Tuning a nanobody against a Sphingomonas DUF433 protein

The starting design is a 121-residue nanobody (VHH) that sits across a helix and its neighboring loops on a DUF433 domain-containing protein from Sphingomonas.

Target sequence: MTAPDRTPWDGIIVTDPDVCFGKVRIAGTRMYVDHLLEFIEYGGSIDSYLADYSHITRAQLQAALGFTRDLVAAKRNKLKGELRHG

Starting nanobody: QVQLQESGGGLVQAGGSLRLSCAASRSISMFSGLNWYRQPPGMQRELVATITFGGRTYYADSVKGRFTISRDRARNTVYLQMNSLKPEDTGVYYCNAEEPSPSYSPDSLYWGQGTQVTVSS

Modelled complex:
């Protein structure tokens, strides 16, 4: 049996278009995906993020990373399409 | 527990400038976002500017090119430089800080009491 076709972030990642300029967050929380990414960009780690924000779960962070991975995959597909038409 | 204190508001002529400050009682490095909102007379509060943890800035279209949000981590202070002010910029300006939270509730949002900005024609 194969796994469901859904991604791990389905129903977990939301946006509020008229709040915070449409930032993307974990549903039901005030954890923004861009904050996690910037935290790591400037020297943080998943473990240090969880230590600093101990009420955030590892599953929620994994969902944020899965969402980001899917955005990268979508951008790669767009770039491949543009090069083929180029 | 976080306390935010705005200052720098006042009366200014159209075309003038003001710099708003917001002092925080905790290190601003712990917030996922720092924002300025404003509430014009008789209207809903609206987001004006944001600065992210990593220092990226975003602005409402009505203030782009005129307002600049910045921060000073050593002083635990957020600023809003407002240039080329218009009567439409009149309102109470609020500093706001966001902390990551397992719930989407106002308990992880911290608000100052506001500072009045009045721009006369």
């Amino acid at each position: 049996m194969t796994a469901p076709d859904r991604t791990p972030w389905d129903g977990i990642i939301v946006t509020d278009p008229d709040v915070c300029f449409g930032k993307v967050r974990i549903a039901g929380t005030r954890m923004y995906v861009d904050h996690l990414l910037e935290f790591i960009e400037y020297g943080g780690s998943i473990d240090s993020y969880l230590a600093d924000y101990s009420h955030i779960t590892r599953a929620q962070l994994q969902a944020a990373l899965g969402f980001t991975r899917d955005l990268v995959a979508a951008k790669r597909n767009k770039l491949k399409g543009e090069l083929r038409h180029g | 527990q976080v306390q935010l204190q705005e200052s720098g508001g006042g009366l200014v002529q159209a075309g003038g400038s003001l710099r708003l400050s917001c002092a925080a009682s905790r290190s601003i490095s712990m917030f996922s976002g720092l924002n300025w909102y404003r509430q014009p007379p008789g209207m809903q509060r609206e987001l004006v500017a944001t600065i992210t943890f990593g220092g990226r800035t975003y602005y409402a279209d009505s203030v782009k090119g005129r307002f600049t949000i910045s921060r000073d981590r050593a002083r635990n202070t957020v600023y809003l430089q407002m240039n080329s002010l218009k009567p439409e910029d009149t309102g109470v300006y609020y500093c706001n800080a966001e902390e990551p939270s397992p719930s989407y509730s106002p308990d992880s949002l911290y608000w100052g009491q506001g500072t009045q900005v009045t721009v006369s024609s």

Numbering runs sequentially along each chain rather than following an antibody scheme. CDR2 meets the target's helical His35, Glu38 and Phe39, and joins framework Leu47 against the target's Cys20 and Phe21 loop. CDR1 touches target His35 and Tyr53, while CDR3 runs along the target loop from Gly28 to Tyr32. All structures and binding effects here are computed, not measured, and would need checking by experiment.

The first variant, Thr52 to Trp in CDR2 with Pro100 to Tyr in CDR3, is predicted to bind worse. Thr52 hydrogen bonds to target Glu38, and Pro100 rests on target Tyr53. With large aromatics at both positions, no reliable binding arrangement emerges. Crowding is plausible, but either replacement could be responsible, and the starting design stays.

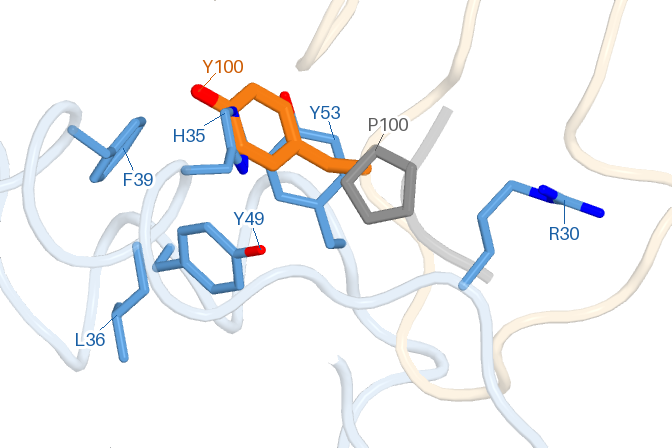
Pro100 to Tyr, overlaid on the earlier pose near target His35, Phe39 and Tyr53, with the old side chain gray, the new one orange and target residues blue. Here and below, any dashes link polar atoms that lie close in one sampled model; only those that persist from model to model count as bonds in the text.

Thr50 to Met with Phe53 to Tyr, both in CDR2, is predicted to bind better. Thr50 packs against target Phe21, whereas the longer, flexible methionine also reaches Cys20 and Lys23. The new tyrosine keeps the phenylalanine's contacts with target His35, Glu38 and Phe39. Fuller packing by methionine is a reasonable explanation, though it is not tested alone. Both replacements carry forward.

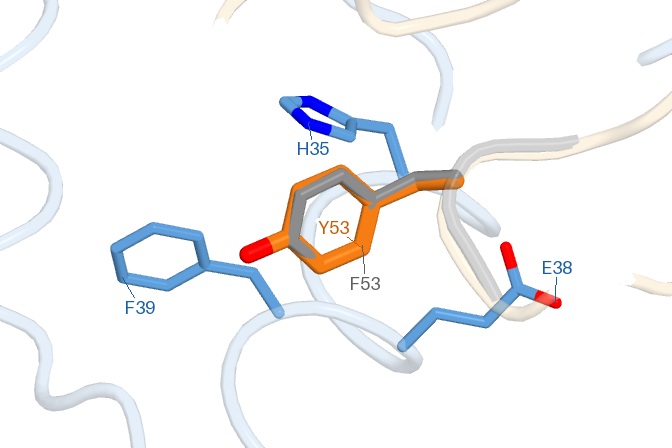
Phe53 to Tyr beside target His35, Glu38 and Phe39.

In CDR3, Pro102 to Ser, Tyr104 to Leu and Leu109 to Gly are together predicted to be tolerated, with little change from the best design so far. Serine loses proline's contact with target His55, and glycine loses leucine's with target Arg30. Leu104 still lies against target Arg25, Gly28 and Thr29, but lacks the tyrosine's hydrogen bonds to Asp16 and Gly28. These lost contacts seem dispensable here, but without a gain the variant is set aside.

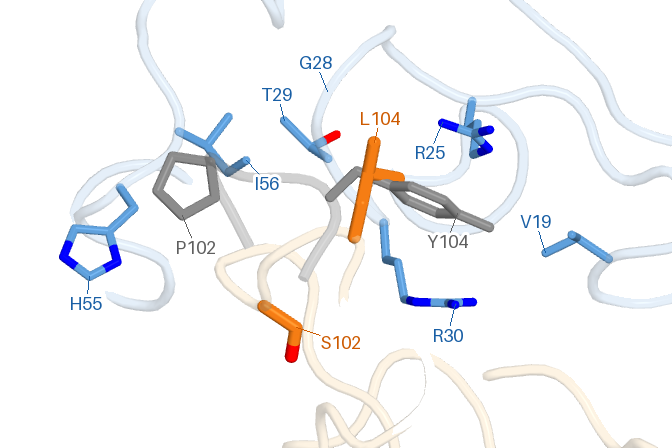
Tyr104 to Leu and Pro102 to Ser near target Arg25, Gly28, Thr29 and His55.

Predicted affinity rises with Tyr58 to Asp in CDR2, plus Ser101 to Asn and Pro102 to Gln in CDR3. Each keeps its predecessor's contact: Asp58 with target Phe21, Asn101 with the backbone of target Arg30, and Gln102 with target His55. Elsewhere, binder Glu98 gains a salt bridge to Arg30 and packs on target Tyr32, while binder Ser105 loses a hydrogen bond to Arg30. CDR3 may be settling into a better charge pairing. All three are kept.

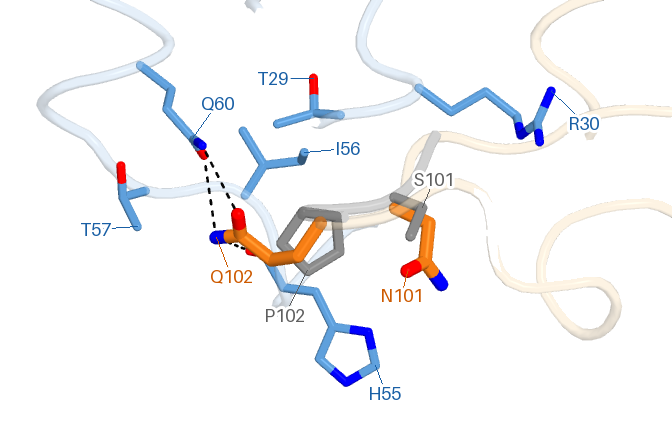
Pro102 to Gln and Ser101 to Asn near target Thr29, Arg30, His55 and Ile56.

Tyr59 to Leu in CDR2 with Glu99 to Arg in CDR3 is predicted to be advantageous. Position 59 only grazes target Phe21 either way. Glu99 brushes target Arg30 and Tyr53, and arginine also approaches Asp52, while binder Pro100 picks up target Met31. A positive charge may suit the neighborhood of an aspartate better, although these light contacts prove little. This becomes the best design so far.

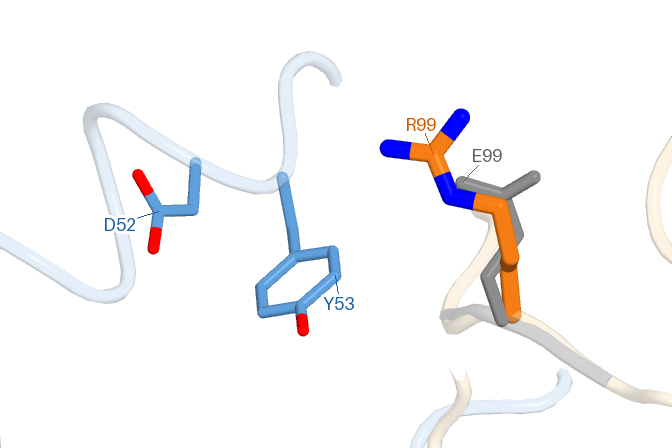
Glu99 to Arg beside target Asp52 and Tyr53.

With Ser105 to Phe and Ser108 to Thr in CDR3, predicted affinity falls sharply. Ser105 lightly touches target Arg30 and Ser108 hydrogen bonds to it, but neither replacement holds a steady contact. Binder Asn101 also loses its backbone bond to Arg30, and binder Arg56 its salt bridge, by now with target Asp34. The added bulk may displace the loop, so both serines stay.

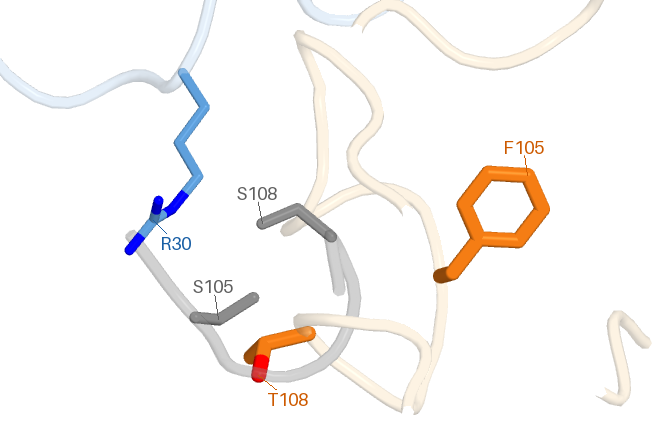
Ser108 to Thr and Ser105 to Phe near target Arg30.

Gly33 to Val, alone in CDR1, is predicted to bind better. Glycine makes no lasting contact, whereas valine packs against target Cys20. A small hydrophobic side chain probably fills unused space there, and the gain comes despite binder Ser108 losing its hydrogen bond to target Arg30. Val33 joins the best design so far.

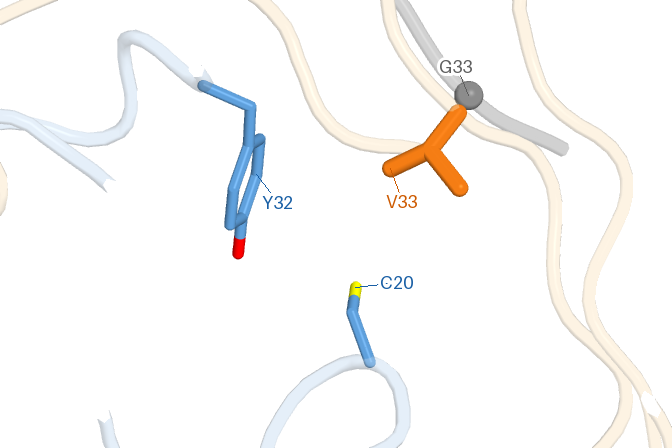
Gly33 to Val beside target Cys20 and Tyr32.

Pro100 to Phe in CDR3 is predicted to be very damaging. Proline now nestles among target Met31, His35, Tyr53 and Ile56, and with phenylalanine the complex cannot be placed with confidence. The ring may be too large, or the loop may need proline's rigid backbone. Proline stays.

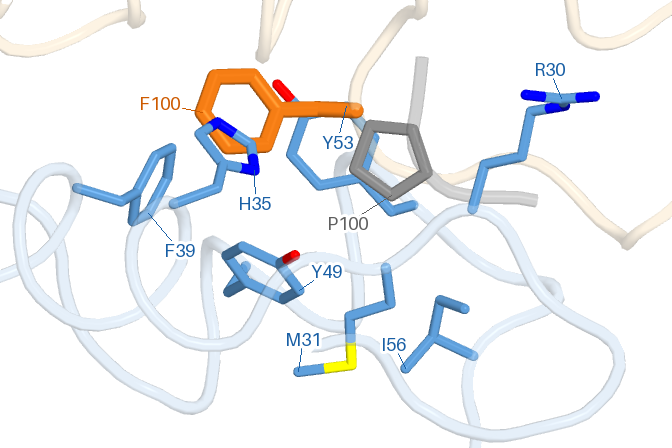
Pro100 to Phe, overlaid on the earlier pose among target Met31, His35, Tyr53 and Ile56.

Thr52 to Arg with Gly54 to Ala, in CDR2, is predicted to bind much worse. Arginine trades threonine's hydrogen bond to target Glu38 for a salt bridge with Asp34, but lands near the like charge of target Lys23. Alanine keeps glycine's backbone bond to Glu38 and adds packing there and on target Tyr42. Meanwhile, binder Ser103 loses its hydrogen bonds to target Gly28 and Thr29. Repulsion and those losses may outweigh the new contacts, and neither replacement is kept.

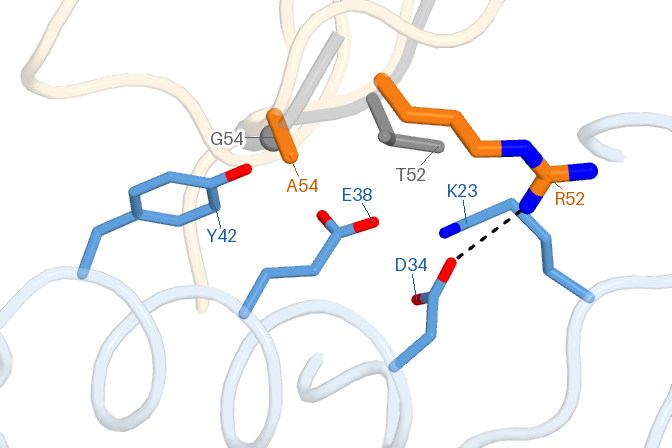
Thr52 to Arg and Gly54 to Ala near target Lys23, Asp34, Glu38 and Tyr42.

Predicted affinity falls steeply for Arg99 to Trp with Asn101 to Ile in CDR3. Arg99 by now hydrogen bonds to the backbone of target Asp52 and lies against target Tyr53, while tryptophan merely skims target Arg30. Isoleucine preserves asparagine's contacts with Arg30 and target His55. That points toward the loss of arginine, though binder Pro100 and Ser103 also shed contacts. The pair is dropped.

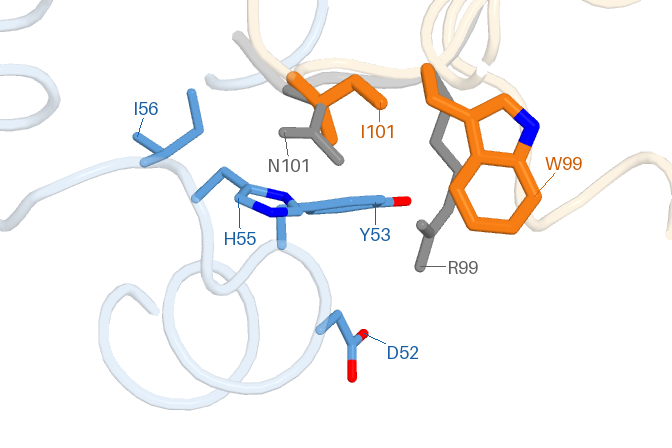
Asn101 to Ile and Arg99 to Trp near target Asp52, Tyr53, His55 and Ile56.

Glu98 to Asp with Ser103 to Thr, also in CDR3, is predicted to be strongly damaging. Aspartate keeps the salt bridge to target Arg30 and the hydrogen bond to target Tyr32, but no longer packs on that ring. Threonine loses all of serine's hold on target Gly28 and Thr29. Even conservative changes may upset a close fit through a shorter reach or an added branch, and neither is adopted.

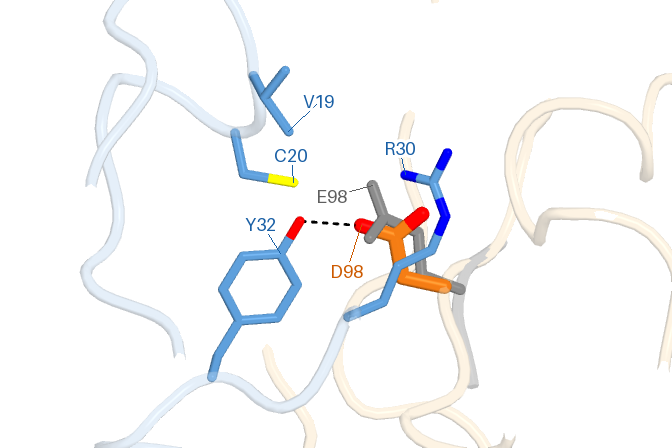
Glu98 to Asp near target Cys20, Arg30 and Tyr32.

Asp58 to Asn in CDR2 with Asn101 to Ser in CDR3 leaves predicted affinity about level. Position 58 still touches target Phe21, and serine keeps the backbone bond to target Arg30 while giving up target His55. Neither the charge at 58 nor the longer side chain at 101 appears essential. The best design so far stands.

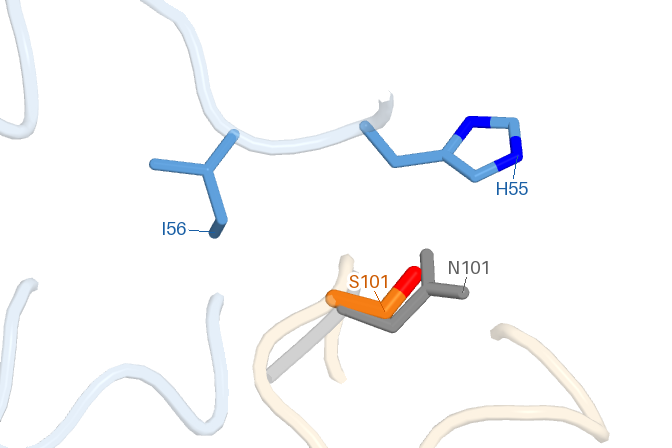
Asn101 to Ser near target His55 and Ile56.

Pro100 to Tyr, this time alone, is predicted to bind far worse. Proline's packing on target Met31, His35, Tyr53 and Ile56 gives way to no dependable pose. As with phenylalanine, size or lost rigidity could explain it, and the variant is discarded.

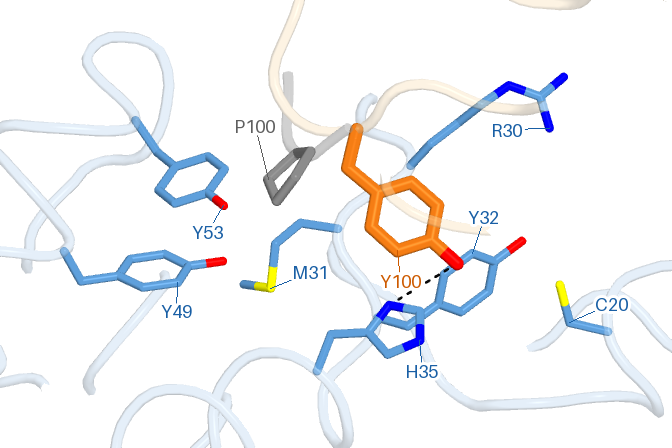
Pro100 to Tyr near target Met31, Tyr32, His35 and Tyr53.

For Pro100 to Met, predicted affinity again falls a long way. Methionine is hydrophobic and can bend around obstacles, yet it yields no convincing complex either. The problem therefore seems to go beyond aromatic rings, with this site favoring proline's compact, constrained shape. Proline remains.

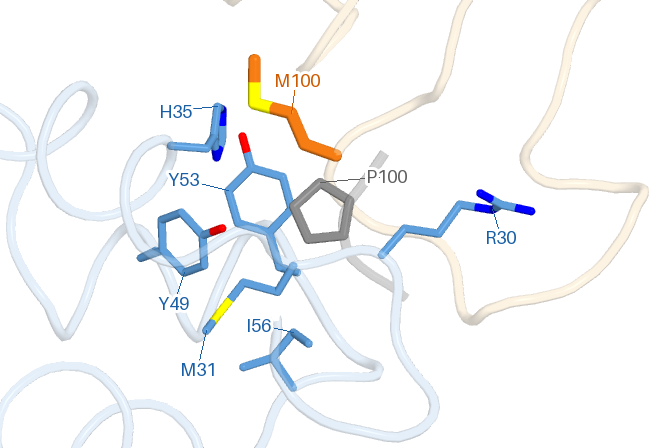
Pro100 to Met among target Met31, His35, Tyr53 and Ile56.

Gly55 to His in CDR2 is predicted to bind worse. Glycine hardly touches target Glu38, while histidine packs on target Tyr42, as binder Tyr53 now does too. However, binder Asn101 leaves target His55, and binder Ser103 loses hydrogen bonds to target Gly28 and Thr29. A local gain may shift the nanobody at CDR3's expense, so glycine stays.

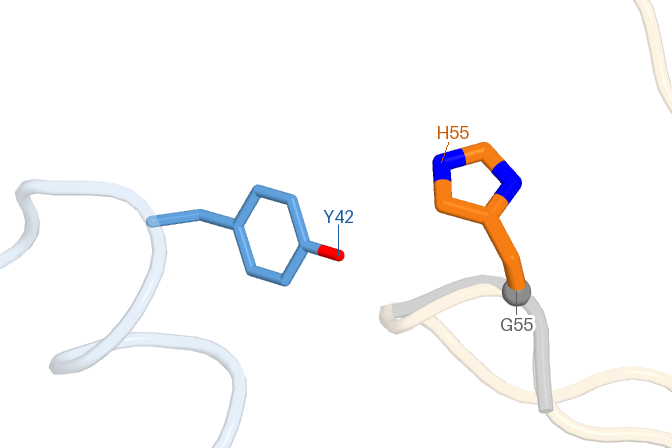
Gly55 to His beside target Tyr42.

Val33 to Lys in CDR1 with Tyr53 to Thr in CDR2 is predicted to be highly damaging and gives no trustworthy pose. Lysine brings a charge where valine packs on target Cys20, and threonine removes the ring covering target His35, Glu38 and Phe39. Either could be costly, and both are rejected.

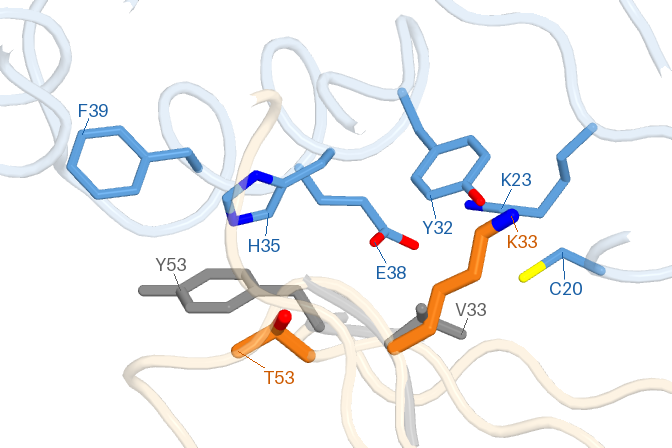
Tyr53 to Thr and Val33 to Lys, overlaid on the earlier pose near target Cys20, His35, Glu38 and Phe39.

Glu98 to Trp with Ser103 to Thr in CDR3 is predicted to bind much worse, with no settled arrangement. Tryptophan cannot supply glutamate's salt bridge to target Arg30, and serine's bonds to target Gly28 and Thr29 are again at stake. Both variants at 98 include Thr103, so the two positions' effects cannot be separated. Neither replacement carries forward.

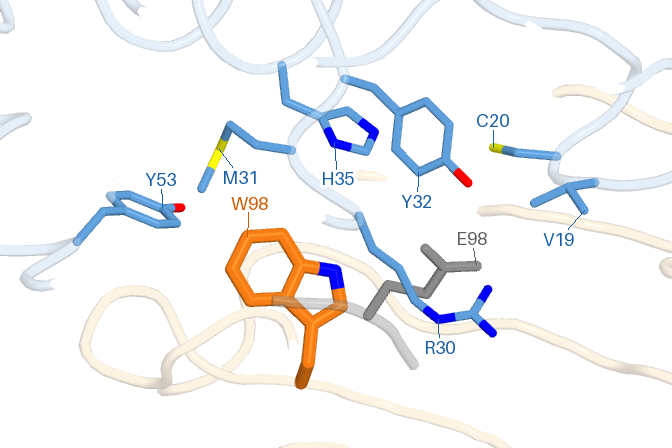
Glu98 to Trp near target Arg30, Met31 and Tyr32.

Ser32 to Ala in CDR1 with Tyr53 to His in CDR2 makes predicted affinity fall heavily. Both original residues lean on target His35, and the variant's placement is uncertain. Histidine's smaller, more polar ring may cover the helix poorly, though the missing serine hydroxyl could also matter. The originals stay.

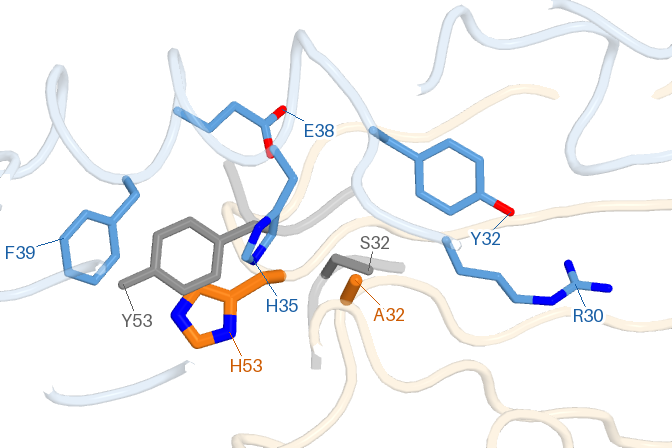
Tyr53 to His and Ser32 to Ala near target His35, Glu38 and Phe39.

Tyr53 to Thr in CDR2, with Arg99 to Ser and Ser108 to Ala in CDR3, is predicted to be severely damaging. The side chains that meet the target's helix, its Asp52 and Tyr53, and its Arg30 all shrink at once, and no credible pose results. Lost contact surface is a likely cause, but no single replacement can be blamed, and none is kept.

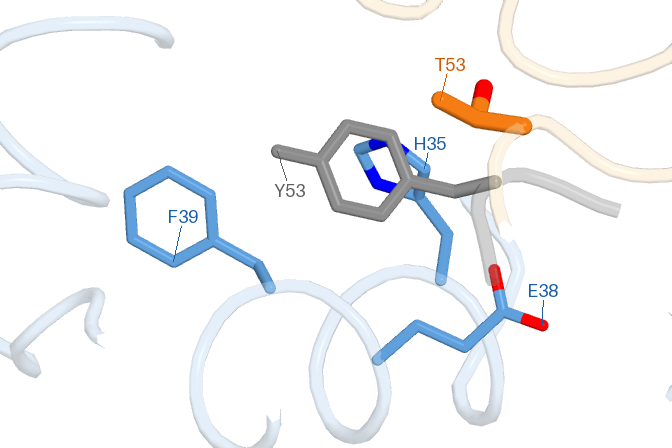
Tyr53 to Thr beside target His35, Glu38 and Phe39.

The overall best is the design completed by Gly33 to Val, which also carries Met50, Tyr53, Asp58, Leu59, Arg99, Asn101 and Gln102. It has a confidently modelled interface and is predicted to bind far better than the start.

Final nanobody: QVQLQESGGGLVQAGGSLRLSCAASRSISMFSVLNWYRQPPGMQRELVAMITYGGRTDLADSVKGRFTISRDRARNTVYLQMNSLKPEDTGVYYCNAERPNQSYSPDSLYWGQGTQVTVSS

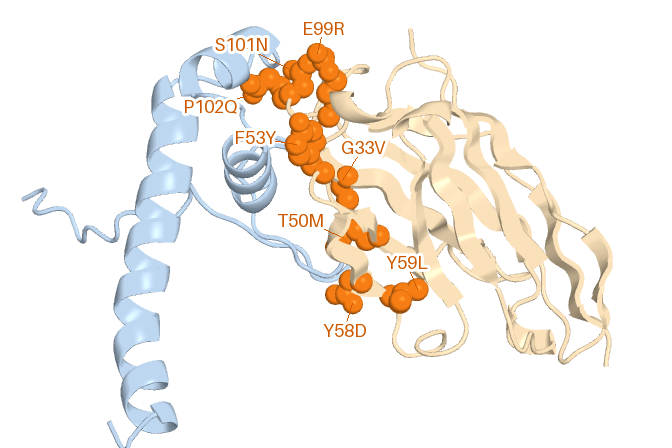
The final complex, with the target pale blue, the binder pale orange and side chains that differ from the start as orange spheres.

For this target, the predictions favor hydrophobic packing on its Cys20 and Phe21 loop from binder Val33, Leu47 and Met50. Its helix suits phenylalanine or tyrosine at binder position 53, with small Thr52 and Gly54 hydrogen bonding to target Glu38 and binder Arg56 pairing with target Asp34. In CDR3 they favor proline at 100, glutamate at 98 for target Arg30 and Tyr32, arginine at 99 for the backbone of target Asp52, and serine at 103 for target Gly28 and Thr29. Binder positions 58, 101, 102, 104 and 109 look more forgiving, although they, like most positions, are only changed in combination.

The clearest things to avoid are larger side chains at binder position 100 and histidine at 55. Grouped replacements also caution against bulk or positive charge at 52, a smaller residue at 53, enlarging the serines at 103, 105 and 108, and adding contacts that come at the cost of CDR3's hydrogen bonds to the target backbone.